The binder covers a largely helical surface of a bacterial Sel1 repeat family protein, where nonpolar side chains lie among polar and charged ones.

Target sequence: MSDIGMDLASGIAAFEAKEFAKALKLLSPLAEQGDPQSQYRMAIMYQNGLGLVKNELLAFKWMRAAADQGLALAQHGLGFMYLNGECAAKDPAQAARWFRLAAQQGLAGSQQTLGMMYEHGLGVGRDEAEARKWYQLARGGN

Starting minibinder, 66 residues: MRRRGASDEEIVEEFVEELLNIDDEEEMFSLFREWVKGVSEETREKLLLRFLKELNIREILRNPSR

This is the structural model for those sequences.
């Protein structure tokens, strides 16, 4: 296994163990090198002040970078930044666009979220048939 | 409606208190659908936004490697 693969796995493990100083040390260089898994976790750490000083601008930078690379978890996370107005200006329509990208990749959480948005007309026009489609995909995508 | 004279924040807080006692996802959705009956559109949106936030937090904590 390559040194990059070992550093990534170790950094993710540290993140999951809530060892954020260790996670930062391992993941930050990989995020700078373009690794989307590292970028996503850097965004979570900056968003919540985990192992470093909270910084919403850097949280958005890293989440967007990972989302632009097609990482479904980051597209989902960016969707929530827009939905809640956290780290980005509140924009439910933009949130729906990012959730759709993640949902099209099969991320069940995004499919459920998008279904709820259609059911209730949040950020999109209310559409019960579209909501049912996304809910069914979330269940059937097992 | 549970508290027709209550503020939107009070309604959302009470909803979250009940929601945190539920582990089953289908029960969570059922609770949400009961709570949005008869509320204003503004209150419905606030409940929805908070419900989606709580679902997202649970997904992150349950599947951090995804």
């Amino acid at each position: 296994m390559s040194d990059i693969g070992m550093d990534l796995a170790s950094g993710i493990a540290a993140f999951e163990a809530k060892e954020f100083a260790k996670a930062l040390k391992l993941l930050s260089p990989l995020a700078e090198q373009g690794d989307p898994q590292s970028q996503y976790r850097m965004a979570i750490m900056y968003q919540n002040g985990l192992g470093l000083v909270k910084n919403e601008l850097l949280a958005f930078k890293w989440m967007r970078a990972a989302a632009d690379q097609g990482l479904a978890l980051a597209q989902h996370g960016l969707g929530f930044m827009y939905l809640n107005g956290e780290c980005a200006a509140k924009d439910p329509a933009q949130a729906a666009r990012w959730f759709r990208l993640a949902a099209q990749q099969g991320l069940a959480g995004s499919q459920q979220t998008l279904g709820m948005m259609y059911e209730h007309g949040l950020g999109v026009g209310r559409d019960e048939a579209e909501a049912r489609k996304w809910y069914q995909l979330a269940r059937g995508g097992n | 409606m549970r508290r027709r004279g209550a503020s939107d924040e009070e309604i959302v807080e009470e909803f979250v208190e009940e929601l945190l006692n539920i582990d089953d996802e289908e029960e969570m959705f059922s609770l949400f659908r009961e709570w949005v009956k008869g509320v204003s559109e503004e209150t419905r949106e606030k409940l929805l936004l908070r419900f989606l936030k709580e679902l997202n937090i649970r997904e992150i904590l349950r599947n951090p490697s995804r």

All structures and outcomes here are computed, and none is confirmed by experiment. Each trial edits the reference, the best design so far. Three-letter residue names denote the target unless marked as the binder's.

Binder Phe32 touches Met116 and His120, binder Leu52 touches Phe80, Thr113 and Met116, and binder Ser65 touches Glu16. With phenylalanine 32 to leucine, leucine 52 to phenylalanine and serine 65 to asparagine, is the modelled complex more or less stable? Less stable. Position 52 adds Leu83, but 32 loses His120, 65 loses Glu16, and hydrogen bonds to Gln112 and His76 disappear. No single edit can be blamed.

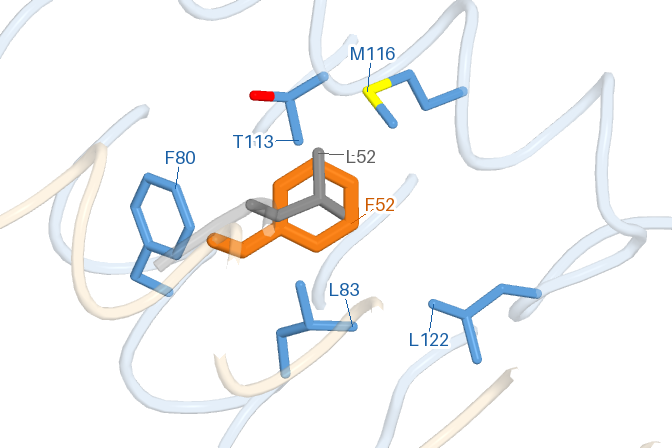
Leucine 52 to phenylalanine near Phe80, Leu83 and Met116, with the old side chain gray, the new orange and target residues blue. Dashes in these pictures mark polar contacts in a single prediction; the discussion ignores those that don't recur across predictions.

In helix 3, binder Asn56 hydrogen-bonds to His76 and rests against Phe80. Gain, loss or no change from asparagine 56 to arginine? A large predicted gain, making this the reference. Arginine keeps the Phe80 contact, and among several shifts elsewhere, binder Glu41 forms a salt bridge with Arg126. The long side chain and its flat charged tip may suit these aromatic surroundings.

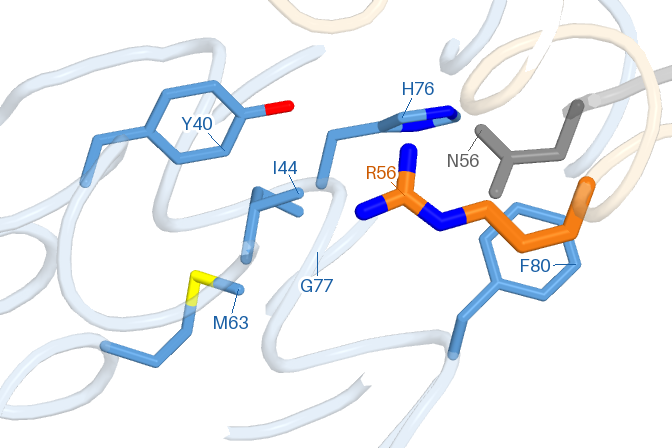
Asparagine 56 to arginine near Tyr40, His76 and Phe80.

Binder Leu19, in helix 1, has no lasting target contact. Does leucine 19 to isoleucine gain or lose affinity? Neither; predicted affinity is conserved. Isoleucine also stays off the target, which probably explains the tolerance.

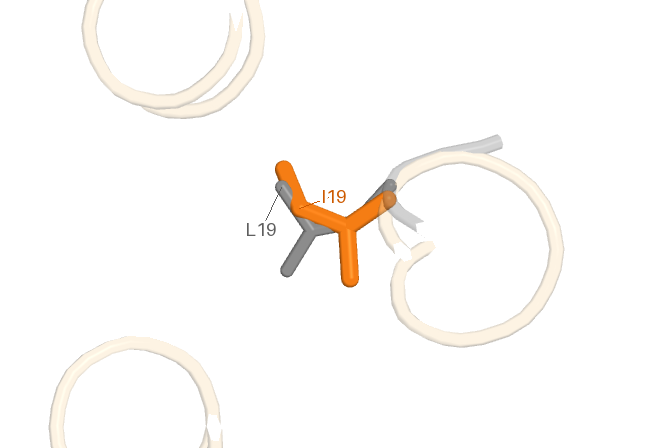
Leucine 19 to isoleucine, with no target residue nearby.

Binder Ser30, in helix 2, also lacks a steady partner. Should serine 30 to aspartate bind worse than the reference? No, it is predicted to bind about the same. The added charge finds no target partner either.

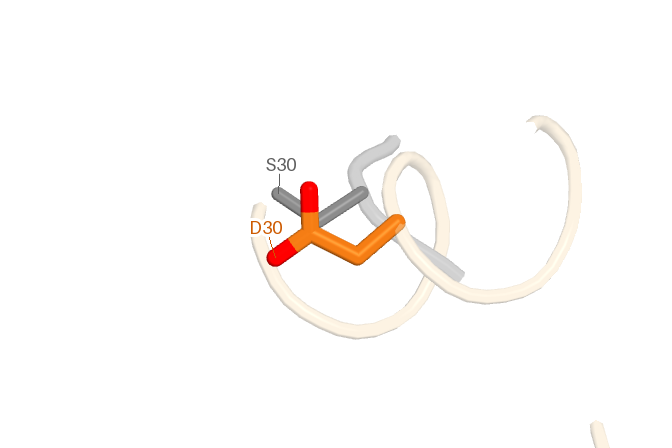
Serine 30 to aspartate, with no target residue nearby.

Binder Glu25 now has no steady contact, binder Glu41 pairs with Arg126, and binder Leu49 touches Leu83 and Leu122. What is the likely effect of glutamate 25 to valine, glutamate 41 to proline and leucine 49 to isoleucine? A predicted loss in binding. The Arg126 salt bridge goes, and position 49 loses Leu83. Proline may also disturb helix 3.

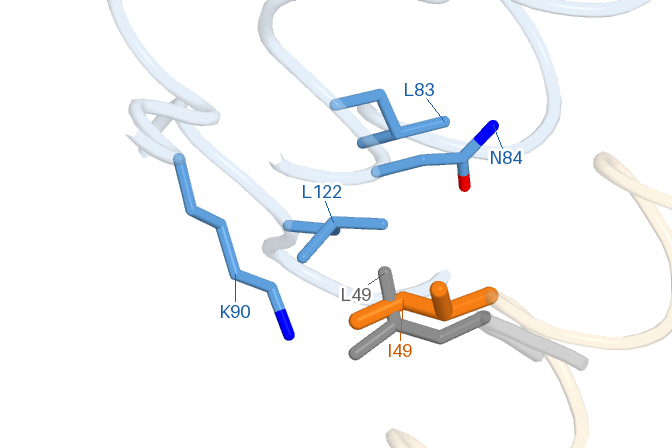
Leucine 49 to isoleucine near Leu83 and Leu122.

The binder's Leu19 and Leu55 lack steady contacts, while its loop residue Pro64 lies against Phe15. Does binding rise after leucine 19 to isoleucine, leucine 55 to arginine and proline 64 to glycine? No, predicted binding stays flat. Arginine hydrogen-bonds to Gln112, while glycine only grazes Phe15. These effects may cancel, or both may be small.

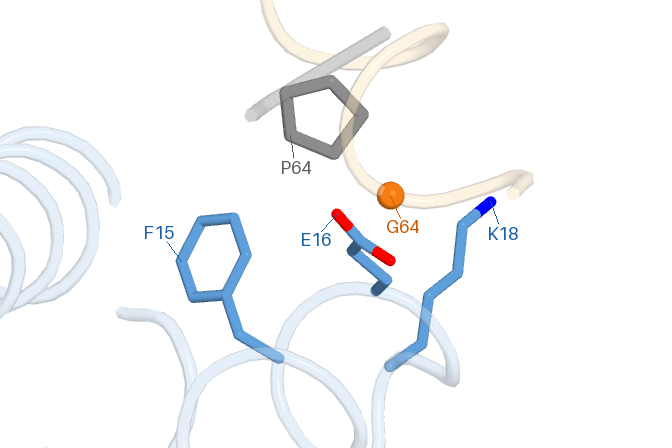
Proline 64 to glycine near Phe15, Glu16 and Lys18, with the old binder laid onto the new pose.

Binder Phe29 touches Gln112 and Met116, while the binder's Glu25 and Leu55 have no steady partners. With glutamate 25 to valine, phenylalanine 29 to isoleucine and leucine 55 to arginine, is the modelled complex more or less stable? More stable, and all three edits enter the reference. Valine packs against Gln112, arginine hydrogen-bonds to it, isoleucine keeps Met116, and binder Glu26 gains a salt bridge with Arg139. A better fit around Gln112 may contribute, though no edit earns the credit alone.

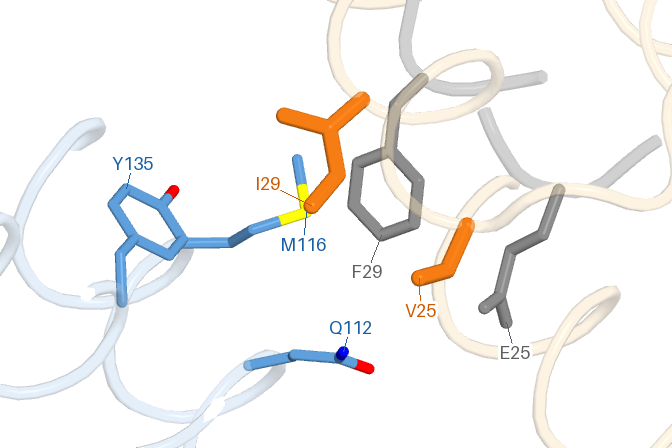
Phenylalanine 29 to isoleucine and glutamate 25 to valine near Gln112, Met116 and Tyr135.

Binder Ile60 touches Ile44, binder Leu61 makes a backbone hydrogen bond to Lys18, and binder Arg66 brushes Leu73 and Leu107. Gain, loss or no change from isoleucine 60 to methionine, leucine 61 to alanine and arginine 66 to glutamine? No predicted change. Methionine keeps Ile44, while the other two lose contacts that seem to matter little.

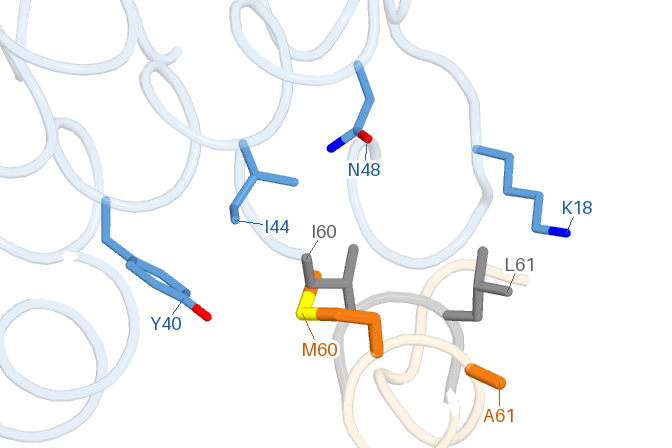
Isoleucine 60 to methionine and leucine 61 to alanine near Lys18 and Ile44.

The binder's Glu26 and Glu41 pair with Arg139 and Arg126 respectively, and its Ile29 touches Met116. Does a variant with glutamate 26 to alanine, isoleucine 29 to asparagine and glutamate 41 to lysine gain or lose affinity? It loses predicted affinity. Both salt bridges vanish, and asparagine only skims Met116 and Tyr135. Lost charge pairing and poorer nonpolar packing could each contribute.

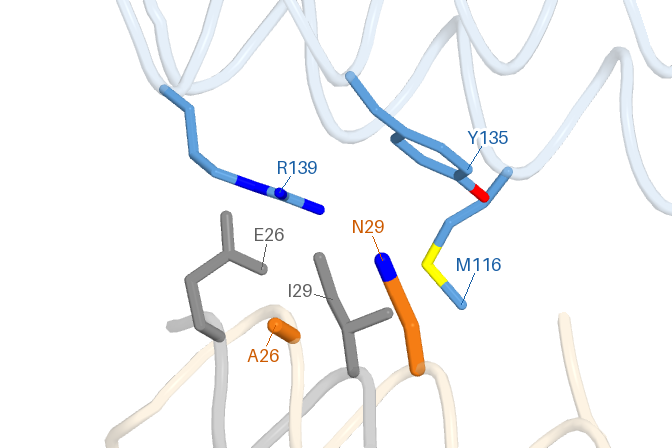
Isoleucine 29 to asparagine and glutamate 26 to alanine near Met116, Tyr135 and Arg139.

Binder Leu48 nestles against Met116, His120 and Leu122, binder Ile29 touches Met116, and binder Ile60 touches Ile44. Should a variant with isoleucine 29 to valine, leucine 48 to asparagine and isoleucine 60 to valine bind worse? Yes, it is predicted to bind far worse. Its placement is too uncertain to read contacts. A polar asparagine in a largely nonpolar patch is a plausible cause, but the shorter valines may share the blame.

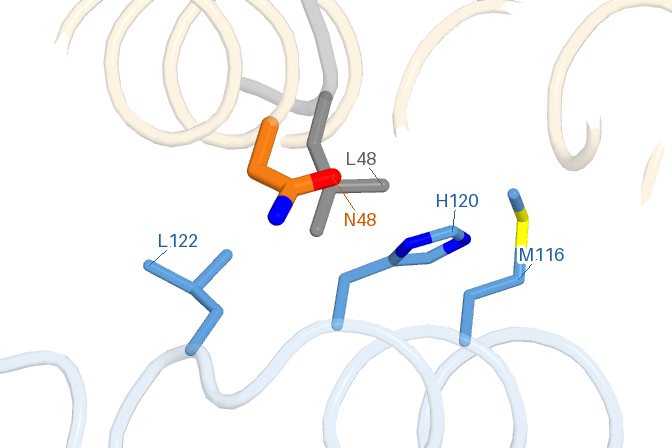
Leucine 48 to asparagine near Met116, His120 and Leu122, with the variant laid onto the earlier design's pose.

Binder Arg66 ends the chain, lightly touching Leu73 and Leu107. What is the likely effect of arginine 66 to glutamine? No real change in predicted binding. Glutamine makes the same faint contacts, so the charge appears dispensable.

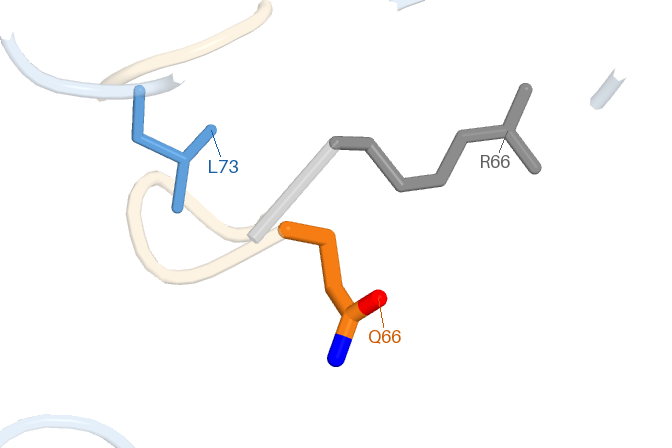
Arginine 66 to glutamine near Leu73.

Binder Val25 touches Gln112, binder Arg33 pairs with Glu119, and binder Glu41 pairs with Arg126. Does binding rise after valine 25 to glutamine, arginine 33 to alanine and glutamate 41 to methionine? No, predicted binding falls. Glutamine adds a hydrogen bond to Gln112, apparently too little to offset two lost salt bridges.

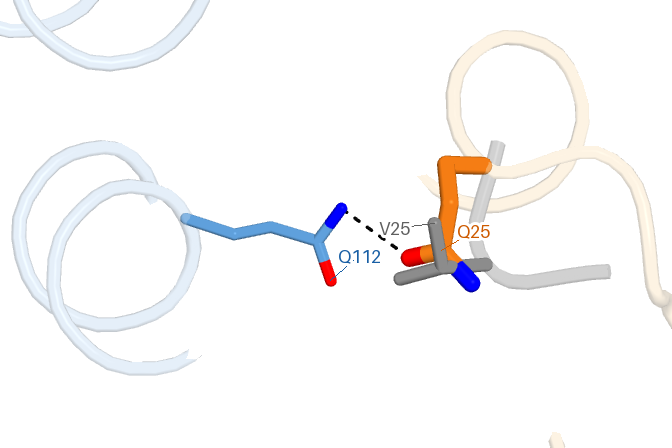
Valine 25 to glutamine beside Gln112.

Binder Val16 has no steady contact, binder Phe32 touches Met116 and His120, and binder Arg66 grazes Leu73 and Leu107. With valine 16 to isoleucine, phenylalanine 32 to valine and arginine 66 to glutamine, is the modelled complex more or less stable? About equally stable. Position 32 loses His120 but keeps Met116, suggesting that its ring is optional. The other two make no lasting contact.

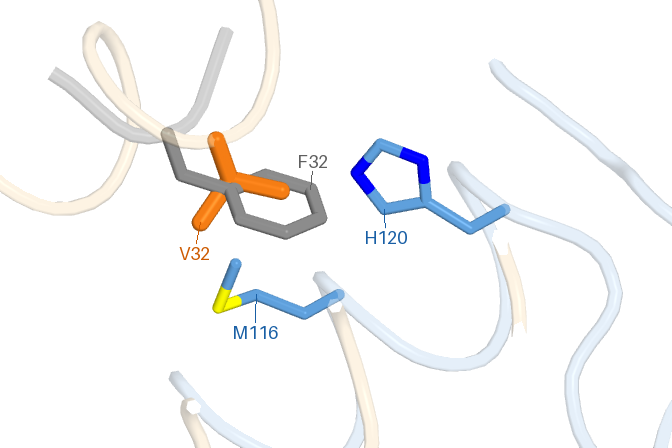
Phenylalanine 32 to valine near Met116 and His120.

Binder Leu52 sits against Phe80, Leu83 and Thr113, binder Ile60 against Ile44, and binder Pro64 against Phe15. Gain, loss or no change from leucine 52 to phenylalanine, isoleucine 60 to arginine and proline 64 to glutamate? A large predicted loss. Phenylalanine reaches more residues, arginine trades Ile44 for Asn48 and Glu86, and glutamate leaves Phe15. Binder positions 45, 48 and 49 each lose a contact, so the bulky ring may be displacing helix 3, although its effect is not isolated.

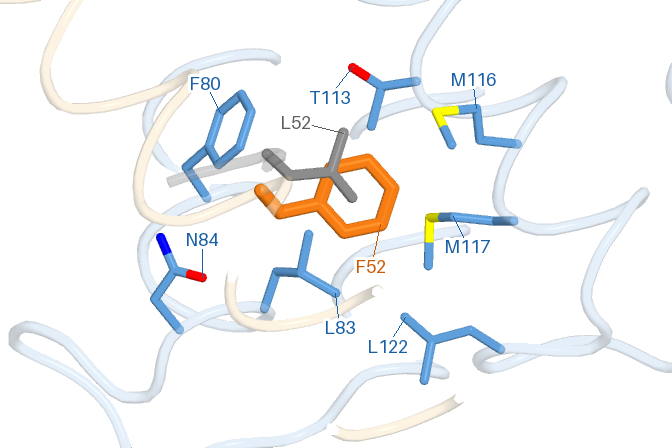
Leucine 52 to phenylalanine near Phe80, Leu83, Thr113 and Met116.

Binder Leu49 touches Leu83 and Leu122. Does leucine 49 to isoleucine alone gain or lose affinity? Neither; computed affinity is conserved. Isoleucine keeps only Leu122, so reaching Leu83 from here seems unnecessary.

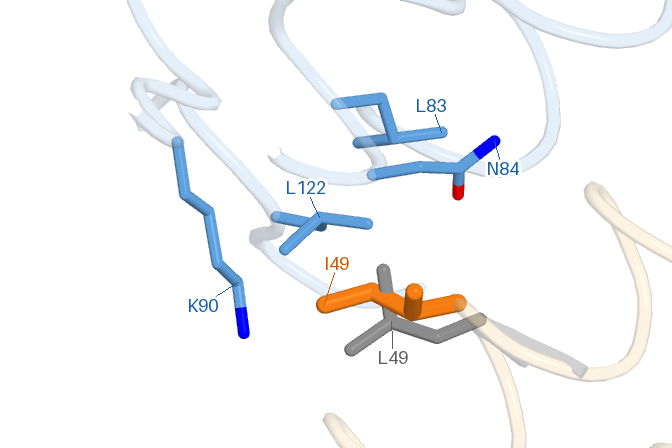
Leucine 49 to isoleucine near Leu83 and Leu122.

Binder Pro64 rests on Phe15. Should proline 64 to glycine alone bind worse than the reference? No, it is expected to bind about the same. Glycine brushes Tyr40 and Leu73, and binder Asn63 meets Glu16, suggesting an adaptable tail.

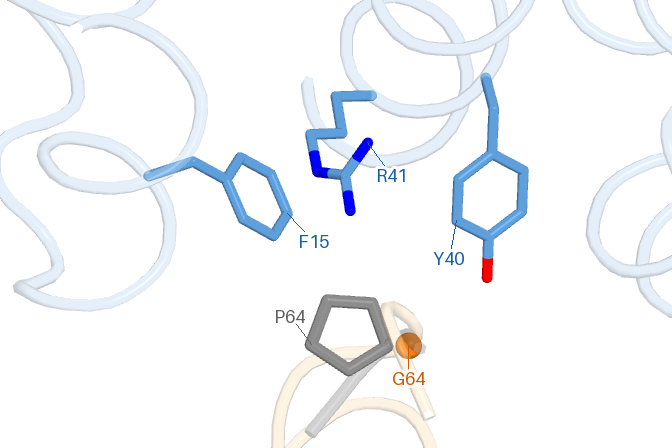
Proline 64 to glycine near Phe15, Tyr40 and Arg41.

Binder Glu41 pairs with Arg126. What is the likely effect of glutamate 41 to phenylalanine? A predicted loss in binding. The uncharged ring finds no steady partner. Losing the salt bridge is the likely cause, consistent with the poorer variants carrying proline, lysine or methionine here.

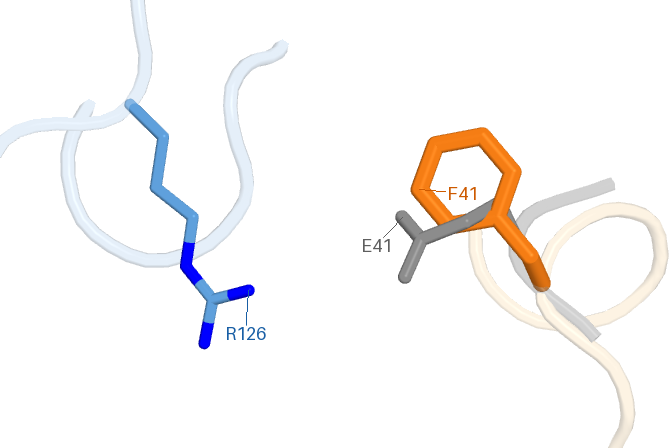
Glutamate 41 to phenylalanine near Arg126.

Binder Ile60 lies against Ile44. Does binding rise after isoleucine 60 to methionine alone? No, modelled binding stays flat. Methionine keeps that contact, so either nonpolar side chain seems to serve.

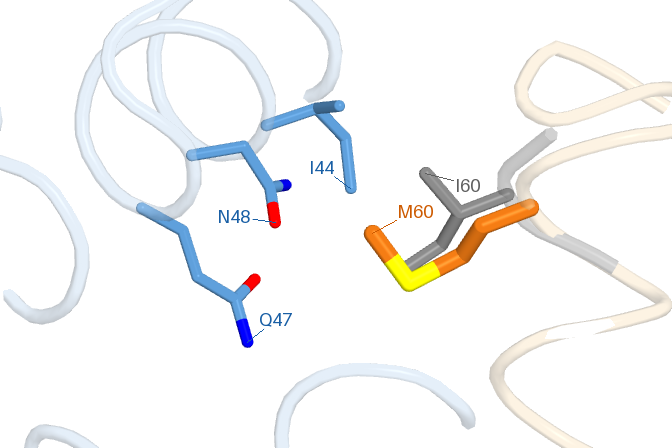
Isoleucine 60 to methionine near Ile44, Gln47 and Asn48.

The best design carries glutamate 25 to valine, phenylalanine 29 to isoleucine, leucine 55 to arginine and asparagine 56 to arginine. It is predicted to bind far better than the start, with a confidently modelled interface.

Final sequence: MRRRGASDEEIVEEFVEELLNIDDVEEMISLFREWVKGVSEETREKLLLRFLKERRIREILRNPSR

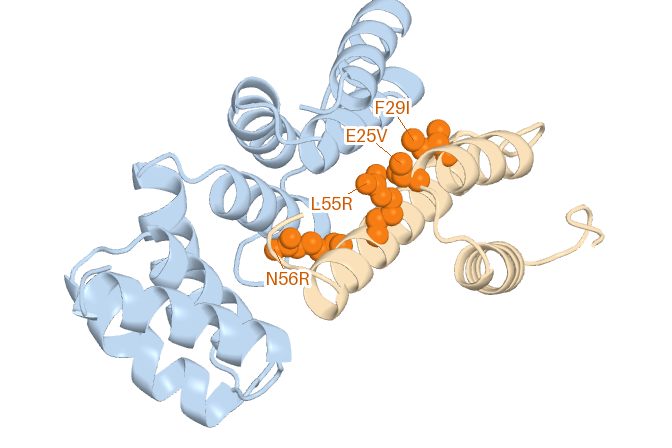
The final complex, with the target pale blue, the binder pale orange and side chains that differ from the start as orange spheres.

The predictions favor a nonpolar binder face, with positions 29, 32, 48, 49, 51 and 52 covering Phe80, Leu83, Met116 and Leu122, and isoleucine or methionine at 60 meeting Ile44. The clearest preferences are arginine at 56, which in the final complex rests on Phe80 and hydrogen-bonds to Tyr40, and glutamate at 41, opposite Arg126. With support only from combined edits, they also favor valine at 25 and arginine at 55 around Gln112, isoleucine at 29, glutamate at 26 for Arg139, and arginine at 33 for Glu119. Positions 19, 30, 64 and 66 appear tolerant. The predictions argue against removing the negative charge at 41 and, less certainly, against phenylalanine at 52 or polar side chains at 29, 48 and 60.